Q: The target is proteinase inhibitor I13 from Asteraceae, with this sequence: MNKVCAWMINTGKDSWPELVGAKGEAAAATIEKENPLVNAIVILEGTPTPRDFRCDRVWVWVNDKGVVTRTPIIT

The starting antibody Fv, numbered sequentially along each chain, is: VH: QVQLQQSGADLVRPGASVKLSCTASGFDIEDHYIHWVKQRPEQGLEWIGRIISIIGSIKYAPKFQDKATLTADTSSNTAYLQLSSLTSEDTAVYYCGRIRPPASWGQGTTLTVSS VL: DIVMTQSQKLMSTSVGDRVSITCKASQIIDEFVAWYQQKPGQSPKPLIYLADTRHTGVPDRFTGSGSGTDFTLTINNVQSDDLADYFCLQLYDTPYTFGAGTKLELK

Predicted complex (target, then binder):
């Protein structure tokens, strides 16, 4: 559980280690089904991101083949 | 509630360009994919592409790579589909939408390309 | 590109019947299928996502099933309001692709 998001009343699932190696589009859909409070965004490794933190966003980092390379987490 | 309002029907001549609009309410388009879909009676539904502004990501179906240009204006919460070098094959209804839940599609824009 | 095949172009039914509309993918796409309803002059209306999960506001008589390559939309207790075109959409990989649709009509 992400403690910052618990204080902001987002107590759903906040990490998806099981999705490393999955297809990124499929992983994003799974994440949003399992926690409907988040927006999962597929993003290519190396893409610059905003420096903020949000309780409603998950970056789904993928390689050039669209395969998840990092554990998706709320950030 | 999530809603998408599209620009009205348009009649254009071959060789011209057109820019169709799609204005969202109930969510910020900056943070969400906006998809575009073409529908013709005998050819069915075809995915054109998608855009998400927060990371500057645009993806096109290969068939539309040289036909369509997707843009977005986050200040007006509006996505655009520009179609170039129009032919009769571009006559269709065009939809914008969110595909992942909560899914929502605009009402469609009818484009007619005729001499 | 992934091809989504709806082999039934037209199905005739009666109010109260149970109807099953099928969709087959040209490769394994796991559960990444959505189902849409479209009536003449209207935009597509979402029914099912992730093969078996109903969108908010969709009646319980609509159910989705399947995984891998074979998917089914089942309409129990067909109502006159259910007469429409139905199509599947794969969301496994871009370009996203639609089935050609199945028209449901009354006998």
């Amino acid at each position: 559980m992400n403690k910052v998001c618990a204080w902001m009343i987002n107590t759903g699932k906040d990490s998806w280690p099981e999705l490393v190696g999955a297809k990124g589009e499929a992983a994003a859909a799974t994440i949003e089904k399992e926690n409907p409070l988040v927006n999962a965004i597929v993003i290519l490794e190396g893409t610059p991101t905003p420096r903020d933190f949000r309780c409603d966003r998950v970056w789904v980092w993928v390689n050039d083949k669209g395969v998840v390379t990092r554990t998706p987490i709320i950030t | 509630q999530v809603q998408l309002q599209q620009s009205g029907a348009d009649l254009v001549r071959p060789g011209a360009s057109v820019k169709l609009s799609c204005t969202a309410s109930g969510f910020d388009i900056e943070d969400h994919y906006i998809h575009w879909v073409k529908q013709r009676p005998e050819q069915g539904l075809e995915w054109i592409g998608r855009i998400i502004s927060i990371i500057g990501s645009i993806k096109y179906a290969p068939k539309f790579q040289d036909k369509a240009t997707l843009t977005a204006d986050t200040s007006s919460n509006t996505a655009y589909l520009q179609l170039s070098s129009l032919t009769s094959e571009d006559t269709a209804v065009y939809y914008c939408g969110r595909i992942r839940p909560p899914a929502s599609w605009g009402q469609g824009t009818t484009l007619t390309v005729s001499s | 590109d992934i091809v989504m095949t709806q082999s039934q172009k037209l199905m005739s039914t009666s109010v109260g019947d149970r109807v099953s509309i099928t969709c087959k993918a040209s490769q394994i796409i796991d559960e990444f299928v959505a189902w849409y309803q479209q009536k003449p002059g209207q935009s597509p209306k979402p029914l099912i996502y992730l093969a078996d999960t109903r969108h908010t506001g969709v009646p319980d008589r609509f159910t989705g099933s399947g995984s891998g390559t074979d998917f089914t939309l089942t309409i129990n207790n067909v109502q006159s309001d259910d007469l429409a075109d139905y199509f599947c959409l794969q969301l496994y990989d871009t370009p996203y692709t639609f089935g050609a649709g199945t028209k449901l009509e009354l006998k």

All structures here, and all verdicts on whether binding rises, falls or holds, are computed rather than measured.

In CDR-H1, heavy H32 rests against the target's N39. What does H32F do?

A: Predicted binding is essentially unchanged. Phenylalanine lies against N39 as histidine did, so either ring seems to serve. The starting design stays.

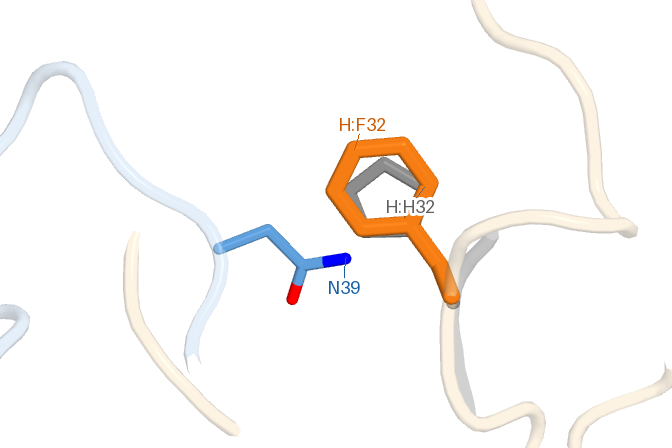
Heavy H32F beside target N39, with the old side chain gray, the new one orange and target residues blue. The close-ups each come from a single predicted structure, whose polar contacts are dashed; the text follows the consensus of the predictions, so the two can differ.

Q: What about heavy I54L/R100I with light Y92M? Heavy I54 contacts target P50 and W59, and light Y92 grazes K23 and E25. Heavy R100, in CDR-H3, lies against target A29, forms a salt bridge with E32 and hydrogen-bonds to the A40 backbone.

A: This variant is predicted to bind far more weakly and has no reliable pose. Isoleucine can supply neither arginine's charge nor its hydrogen bond, a plausible cause, though the other mutations may contribute.

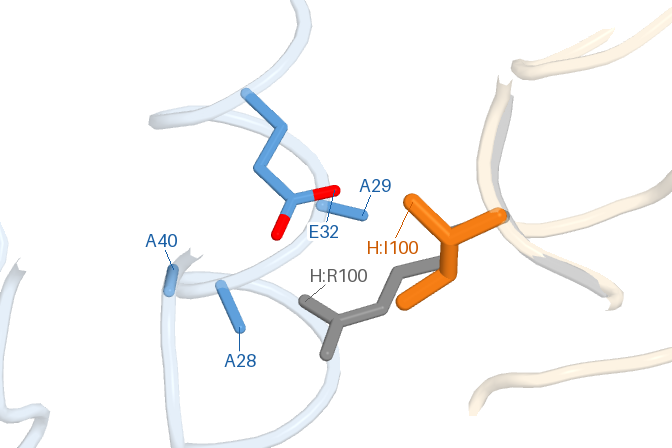
Heavy R100I, overlaid on the earlier pose, with target A28, A29, E32 and A40.

Q: And heavy D28S/H32F/I54V? D28 has no lasting target contact, H32 meets the target's N39, and I54, in CDR-H2, meets its P50 and W59.

A: These are predicted to improve binding greatly, making this the best design so far. S28 stays free, while F32 and V54 keep the old contacts. Light Y92 now settles against target A26, and light T94 against E25. The smaller valine may let the antibody seat better, but no single mutation can be credited.

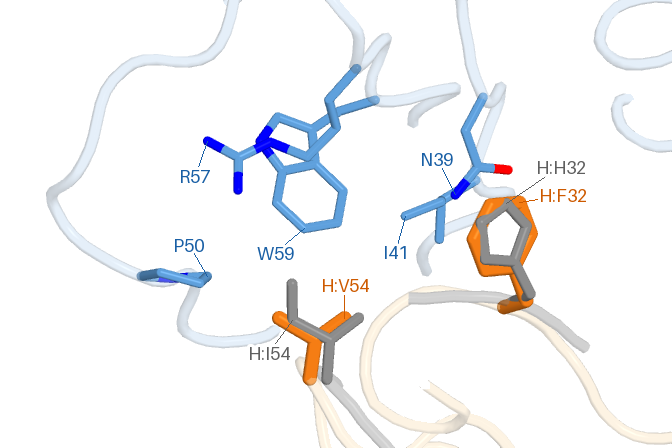
Heavy I54V and H32F with target N39, I41, P50, R57 and W59.

Q: Heavy Y33 hydrogen-bonds to the backbone of target V42. Light F32 covers A26 and A29 on the target's helix, and light D93 pairs with its K23. How does heavy Y33T with light F32Y/D93E fare?

A: The combination is computed to be strongly unfavorable, and the antibody cannot be placed with confidence. Threonine is probably too short to reach the V42 backbone, though the light mutations could also be responsible.

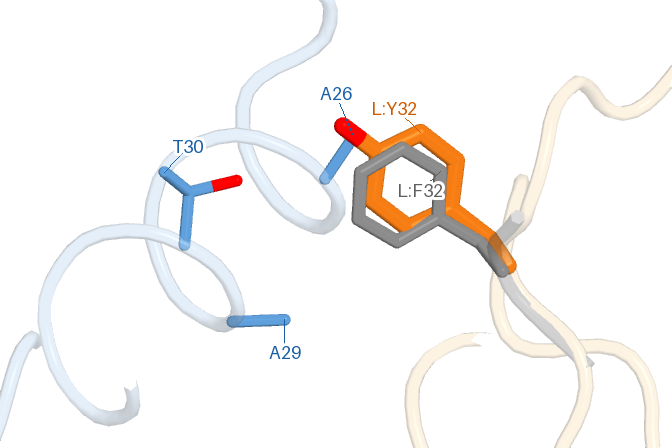
Light F32Y with target A26, A29 and T30.

Q: Heavy P101, in CDR-H3, only brushes the target's E32. What happens with P101H?

A: It is predicted to stabilize the complex and is carried forward. Histidine sits against target E32 and N39 and hydrogen-bonds to both. A polar ring likely suits this spot between helix and strand better than proline, which has no hydrogen-bond donor.

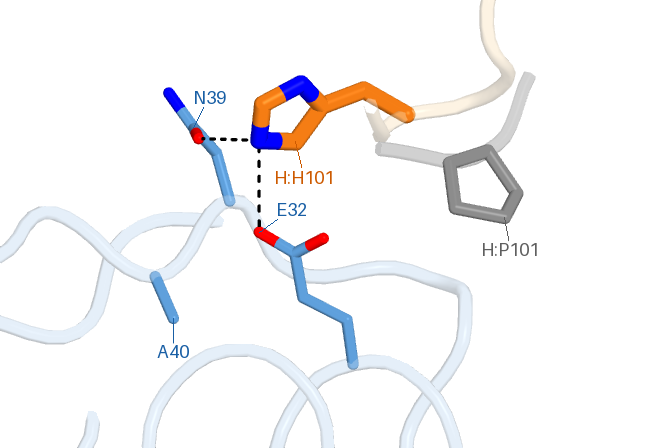
Heavy P101H with target E32, N39 and A40, the old binder overlaid on the new pose.

Q: Heavy D31 makes a backbone hydrogen bond with target N39 and a salt bridge with R54, while heavy Y33 bonds to the V42 backbone. What of D31N/Y33H?

A: Together they are predicted to impair binding severely. N31 keeps the backbone bond but loses the salt bridge, and H33 only skims target I41 and V42. Heavy R100 also leaves target A28, and heavy H101 loses its bond to E32. Histidine may be too short to replace tyrosine, but this pair cannot separate the causes.

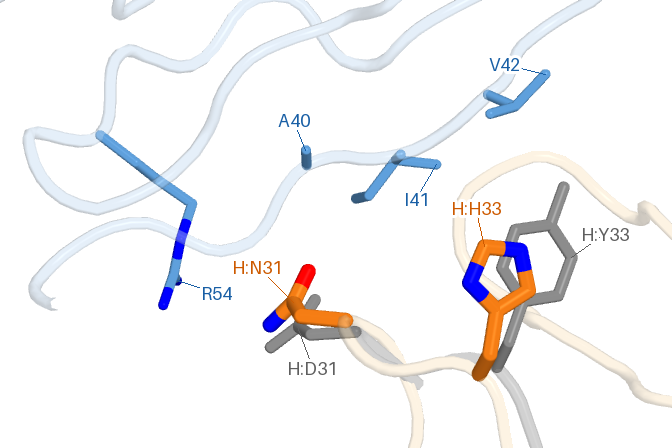
Heavy D31N and Y33H with target A40, I41, V42 and R54.

Q: How about heavy I52L with light D93S/T94S? Heavy I52 leans on target I41. In CDR-L3, D93 pairs with target K23 and T94 touches E25.

A: Much weaker binding is predicted than for the best design so far, with no dependable pose. Serine cannot replace the charge facing K23, and leucine may fit I41 differently, but their shares are unknown.

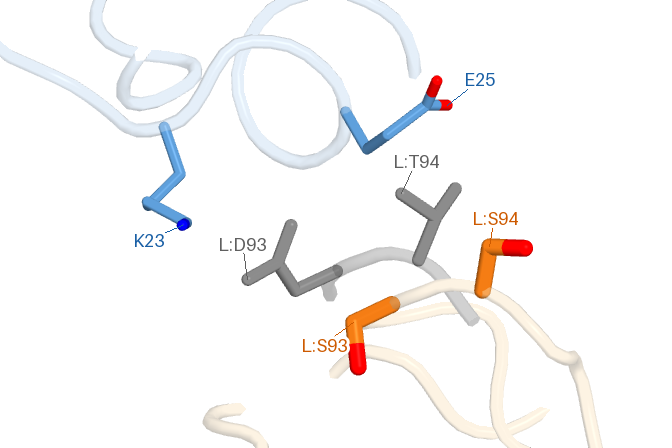
Light D93S and T94S with target K23 and E25.

Q: Heavy V54 touches target P50, heavy I55 nestles among I43, T47 and W59, and light Y96 hydrogen-bonds to E25. What follows from heavy V54P/I55P with light Y96E?

A: The variant is predicted to destabilize the complex greatly, and its placement is uncertain. Consecutive prolines could distort CDR-H2, and the glutamate would bring a negative charge close to target E25.

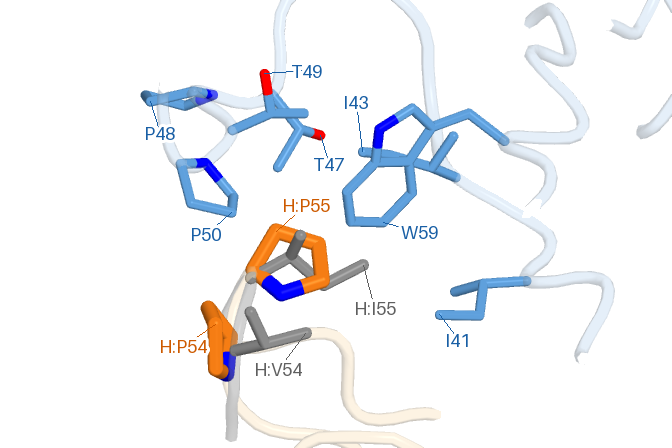
Heavy I55P and V54P, overlaid on the earlier pose, with target I41, I43, T47, P50 and W59.

Q: Suppose heavy Y33H comes with light H55F. Y33 bonds to the target's V42 backbone, while H55, in CDR-L2, makes no regular target contact.

A: That is computed to be highly unfavorable, leaving no trustworthy pose. Only heavy Y33 had a steady hold on the target, so its loss is the likelier cause, although an indirect effect of light H55F is possible.

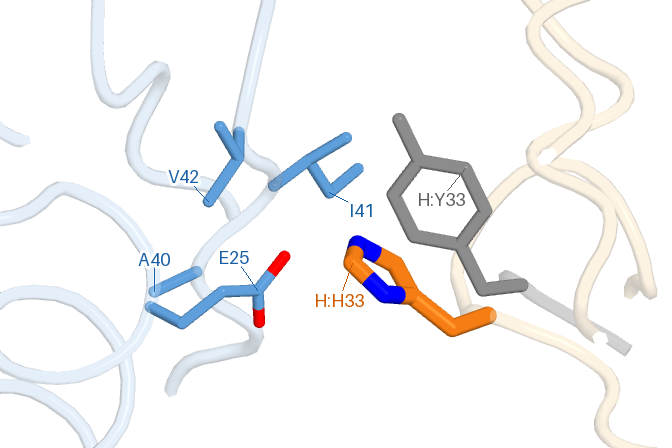
Heavy Y33H with target E25, A40, I41 and V42.

Q: What about heavy F32Y with light L50F/T94N? The old residues lie against target N39, K33 and E25, respectively.

A: This variant is predicted to bind more weakly. Both new rings keep their partners, and light N94 gains a hydrogen bond to target E25. However, light Y96 no longer presses against E25, and heavy H101 loses its bond to E32. The larger side chains may shift neighboring contacts enough to outweigh the gain.

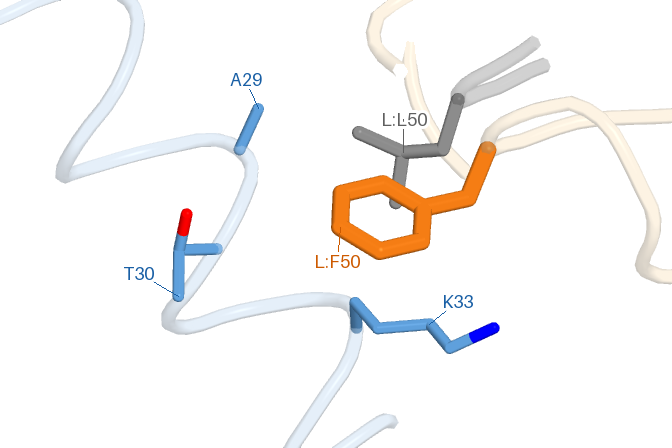
Light L50F with target A29, T30 and K33.

Q: Heavy R50, in CDR-H2, forms a salt bridge with target E25, and light T53 just reaches K33. What do heavy R50F and light T53Y do?

A: They are predicted to impair binding sharply, and no clear pose emerges. Phenylalanine would leave target E25 without its positive partner, the most obvious explanation, though the bulky tyrosine is not tested separately.

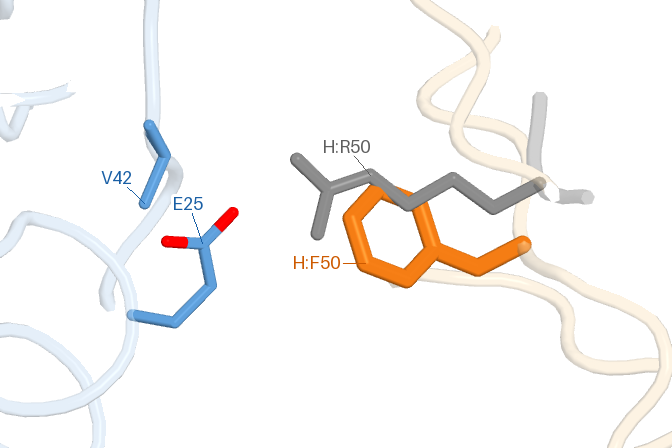
Heavy R50F with target E25 and V42.

Q: And light F32Y/T94S? F32, in CDR-L1, covers target A26 and A29, and T94 touches E25.

A: Binding is predicted to be far weaker. Y32 keeps the alanine contacts and adds hydrogen bonds to target T30 and the A26 backbone. Yet S94 falls away from E25, and heavy H101 loses its bond to target E32. Threonine's methyl group may matter, or the added hydroxyl may shift the antibody along the helix.

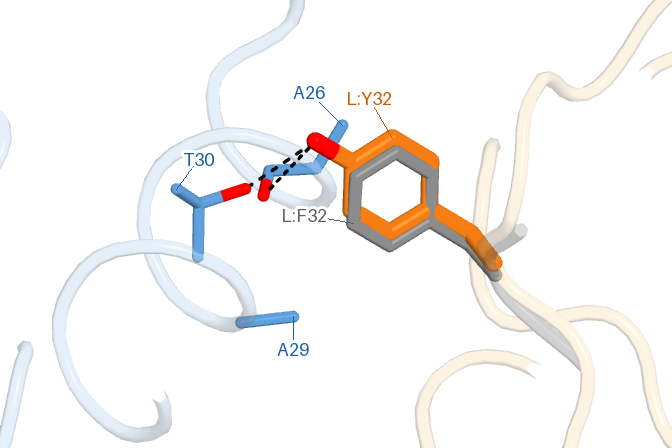
Light F32Y with target A26, A29 and T30.

Q: Take heavy F32G/I55V with light F32D. Heavy F32 meets target N39, heavy I55 meets I43, T47 and W59, and light F32 meets A26 and A29.

A: A large destabilization of the complex is predicted. Glycine loses N39, valine trades I43 for T49, and aspartate retains only A26. Heavy R100 gains a salt bridge to target E25 and light L50 reaches A29, but heavy H101 leaves E32 and light T94 leaves E25. Removing both rings probably costs too much packing, and a charge suits the alanine patch poorly.

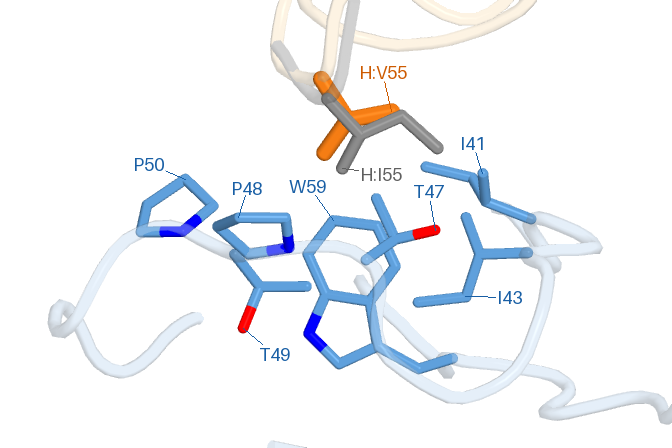
Heavy I55V with target I41, I43, T47, T49, P50 and W59.

Q: What about heavy Y33F/I55M? Y33 bonds to the target's V42 backbone, and I55 lies among its I43, T47 and W59.

A: The pair is computed to be markedly unfavorable. F33 rests on target I41 but lacks the hydroxyl to bond with V42. M55 keeps I43 and W59 and exchanges T47 for T49 and P50, while heavy H101 loses its bond to target E32. Since methionine still makes ample contact, the missing hydroxyl is the stronger suspect.

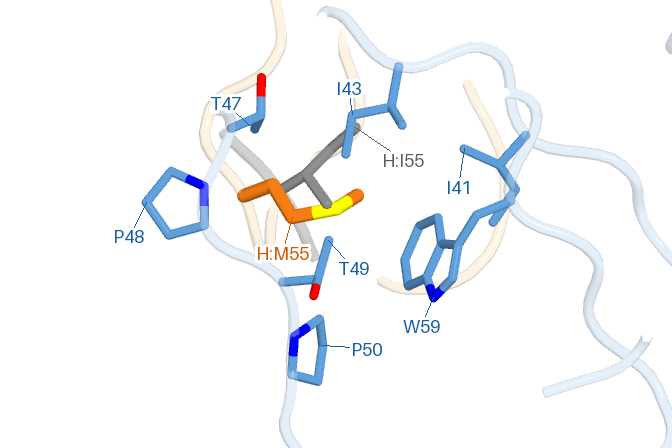
Heavy I55M with target I41, I43, T47, T49, P50 and W59.

Q: Heavy D31 engages target N39 and R54. Heavy R100 runs along A28 and A29, pairs with E32 and bonds to the A40 backbone. How does D31Y/R100T fare?

A: It is predicted to bind much more weakly, with no credible pose. Both salt bridges become impossible. As with isoleucine, a short, uncharged residue at heavy 100 probably cannot link the target's helix and strand, though Y31 may also interfere.

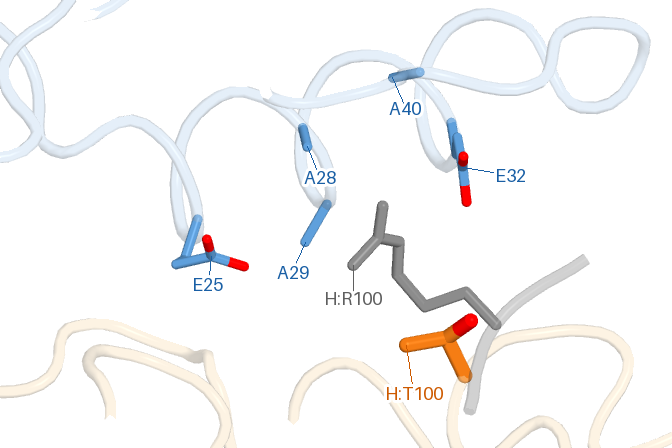
Heavy R100T, overlaid on the earlier pose, with target E25, A28, A29, E32 and A40.

Q: And heavy D31N/S53A/H101R? D31 engages target N39 and R54, S53 has no persistent target contact, and H101 hydrogen-bonds to E32 and N39.

A: These are predicted to impair binding. N31 keeps only the backbone bond, and A53 stays free. R101 still touches target E32 and N39, but hydrogen-bonds to the V38 backbone instead. Light L50 gains target A29 as light F32 loses it, and light T94 leaves E25. Arginine may be too long here.

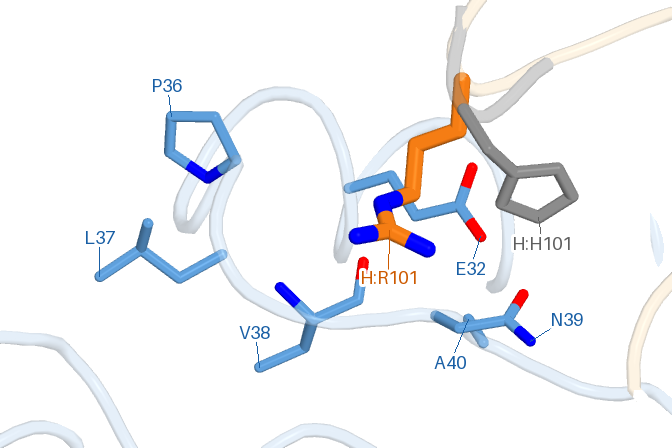
Heavy H101R with target E32, V38, N39 and A40.

Q: What about just heavy D31N/S53A, again replacing the partner of target N39 and R54 and a serine with no lasting contact?

A: This variant is predicted to bind more tightly and becomes the best design so far. N31 keeps the N39 backbone bond and A53 makes no steady contact. The R54 salt bridge and heavy H101's bond to target E32 both disappear, so the contacts do not explain the gain. The comparison does implicate H101R in the previous variant, and points toward Y33H in the earlier D31N/Y33H pair.

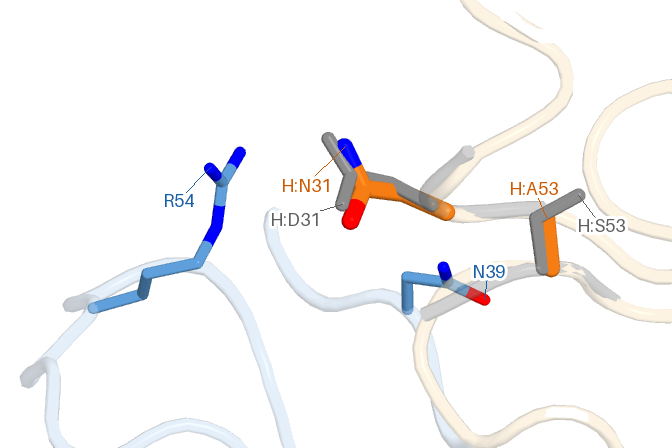
Heavy D31N and S53A with target N39 and R54.

Q: Heavy Y33 still bonds to the target's V42 backbone, and heavy G56 has no stable contact. What does Y33H/G56S do?

A: It is computed to be unfavorable. H33 merely grazes target I41 and V42, and S56 finds no partner. Every variant replacing heavy Y33 is predicted to bind more weakly, which suggests its hydrogen bond matters, although it is never mutated alone.

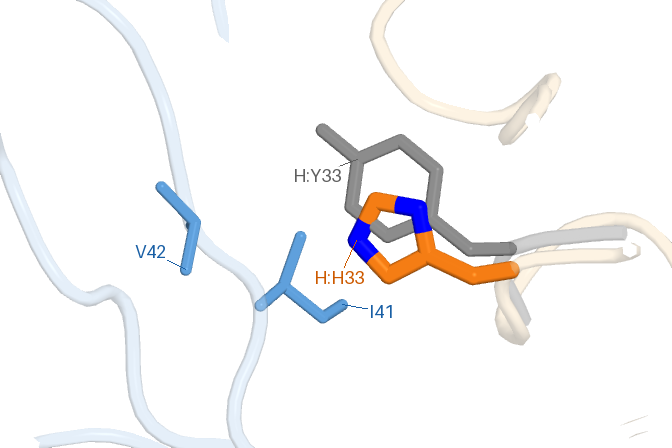
Heavy Y33H with target I41 and V42.

Q: Which design is best overall?

A: The one carrying heavy D28S/D31N/H32F/S53A/I54V/P101H, with the light chain unchanged. It has a confidently modelled interface and is predicted to bind far more tightly than the starting design.

Its sequence is: VH: QVQLQQSGADLVRPGASVKLSCTASGFSIENFYIHWVKQRPEQGLEWIGRIIAVIGSIKYAPKFQDKATLTADTSSNTAYLQLSSLTSEDTAVYYCGRIRHPASWGQGTTLTVSS VL: DIVMTQSQKLMSTSVGDRVSITCKASQIIDEFVAWYQQKPGQSPKPLIYLADTRHTGVPDRFTGSGSGTDFTLTINNVQSDDLADYFCLQLYDTPYTFGAGTKLELK

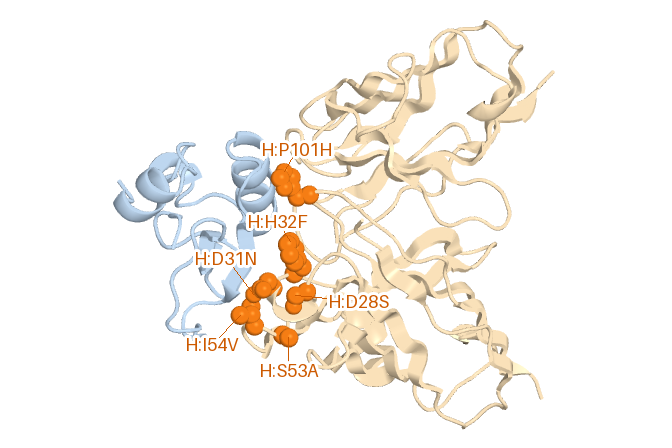
The final complex, with the target pale blue, the binder pale orange and side chains that differ from the start as orange spheres.

Q: What does this target want from a binder?

A: The predictions favor charged partners on and beside the target's helix: heavy R50 for E25, heavy R100 for E32 and light D93 for K23. Light Y96 and T94 also attend to E25, while light F32 and L50 offer nonpolar surfaces to the helix alanines and K33.

Along the target's strand, they favor backbone hydrogen bonds from heavy Y33 to V42, R100 to A40 and N31 to N39, with a ring at heavy 32 against N39. Branched nonpolar residues at heavy 52, 54 and 55 suit the target's I41, I43, P50 and W59 patch. At heavy 101, histidine is preferred to proline or arginine, and the salt bridge to target R54 appears dispensable.

They argue against replacing heavy Y33 or either interface arginine, putting prolines in CDR-H2, bringing an acid near target E25, or making light F32 more polar. These warnings rest on combined mutations, so individual blame is uncertain. Extra hydrogen bonds do not ensure tighter predicted binding when existing contacts slip.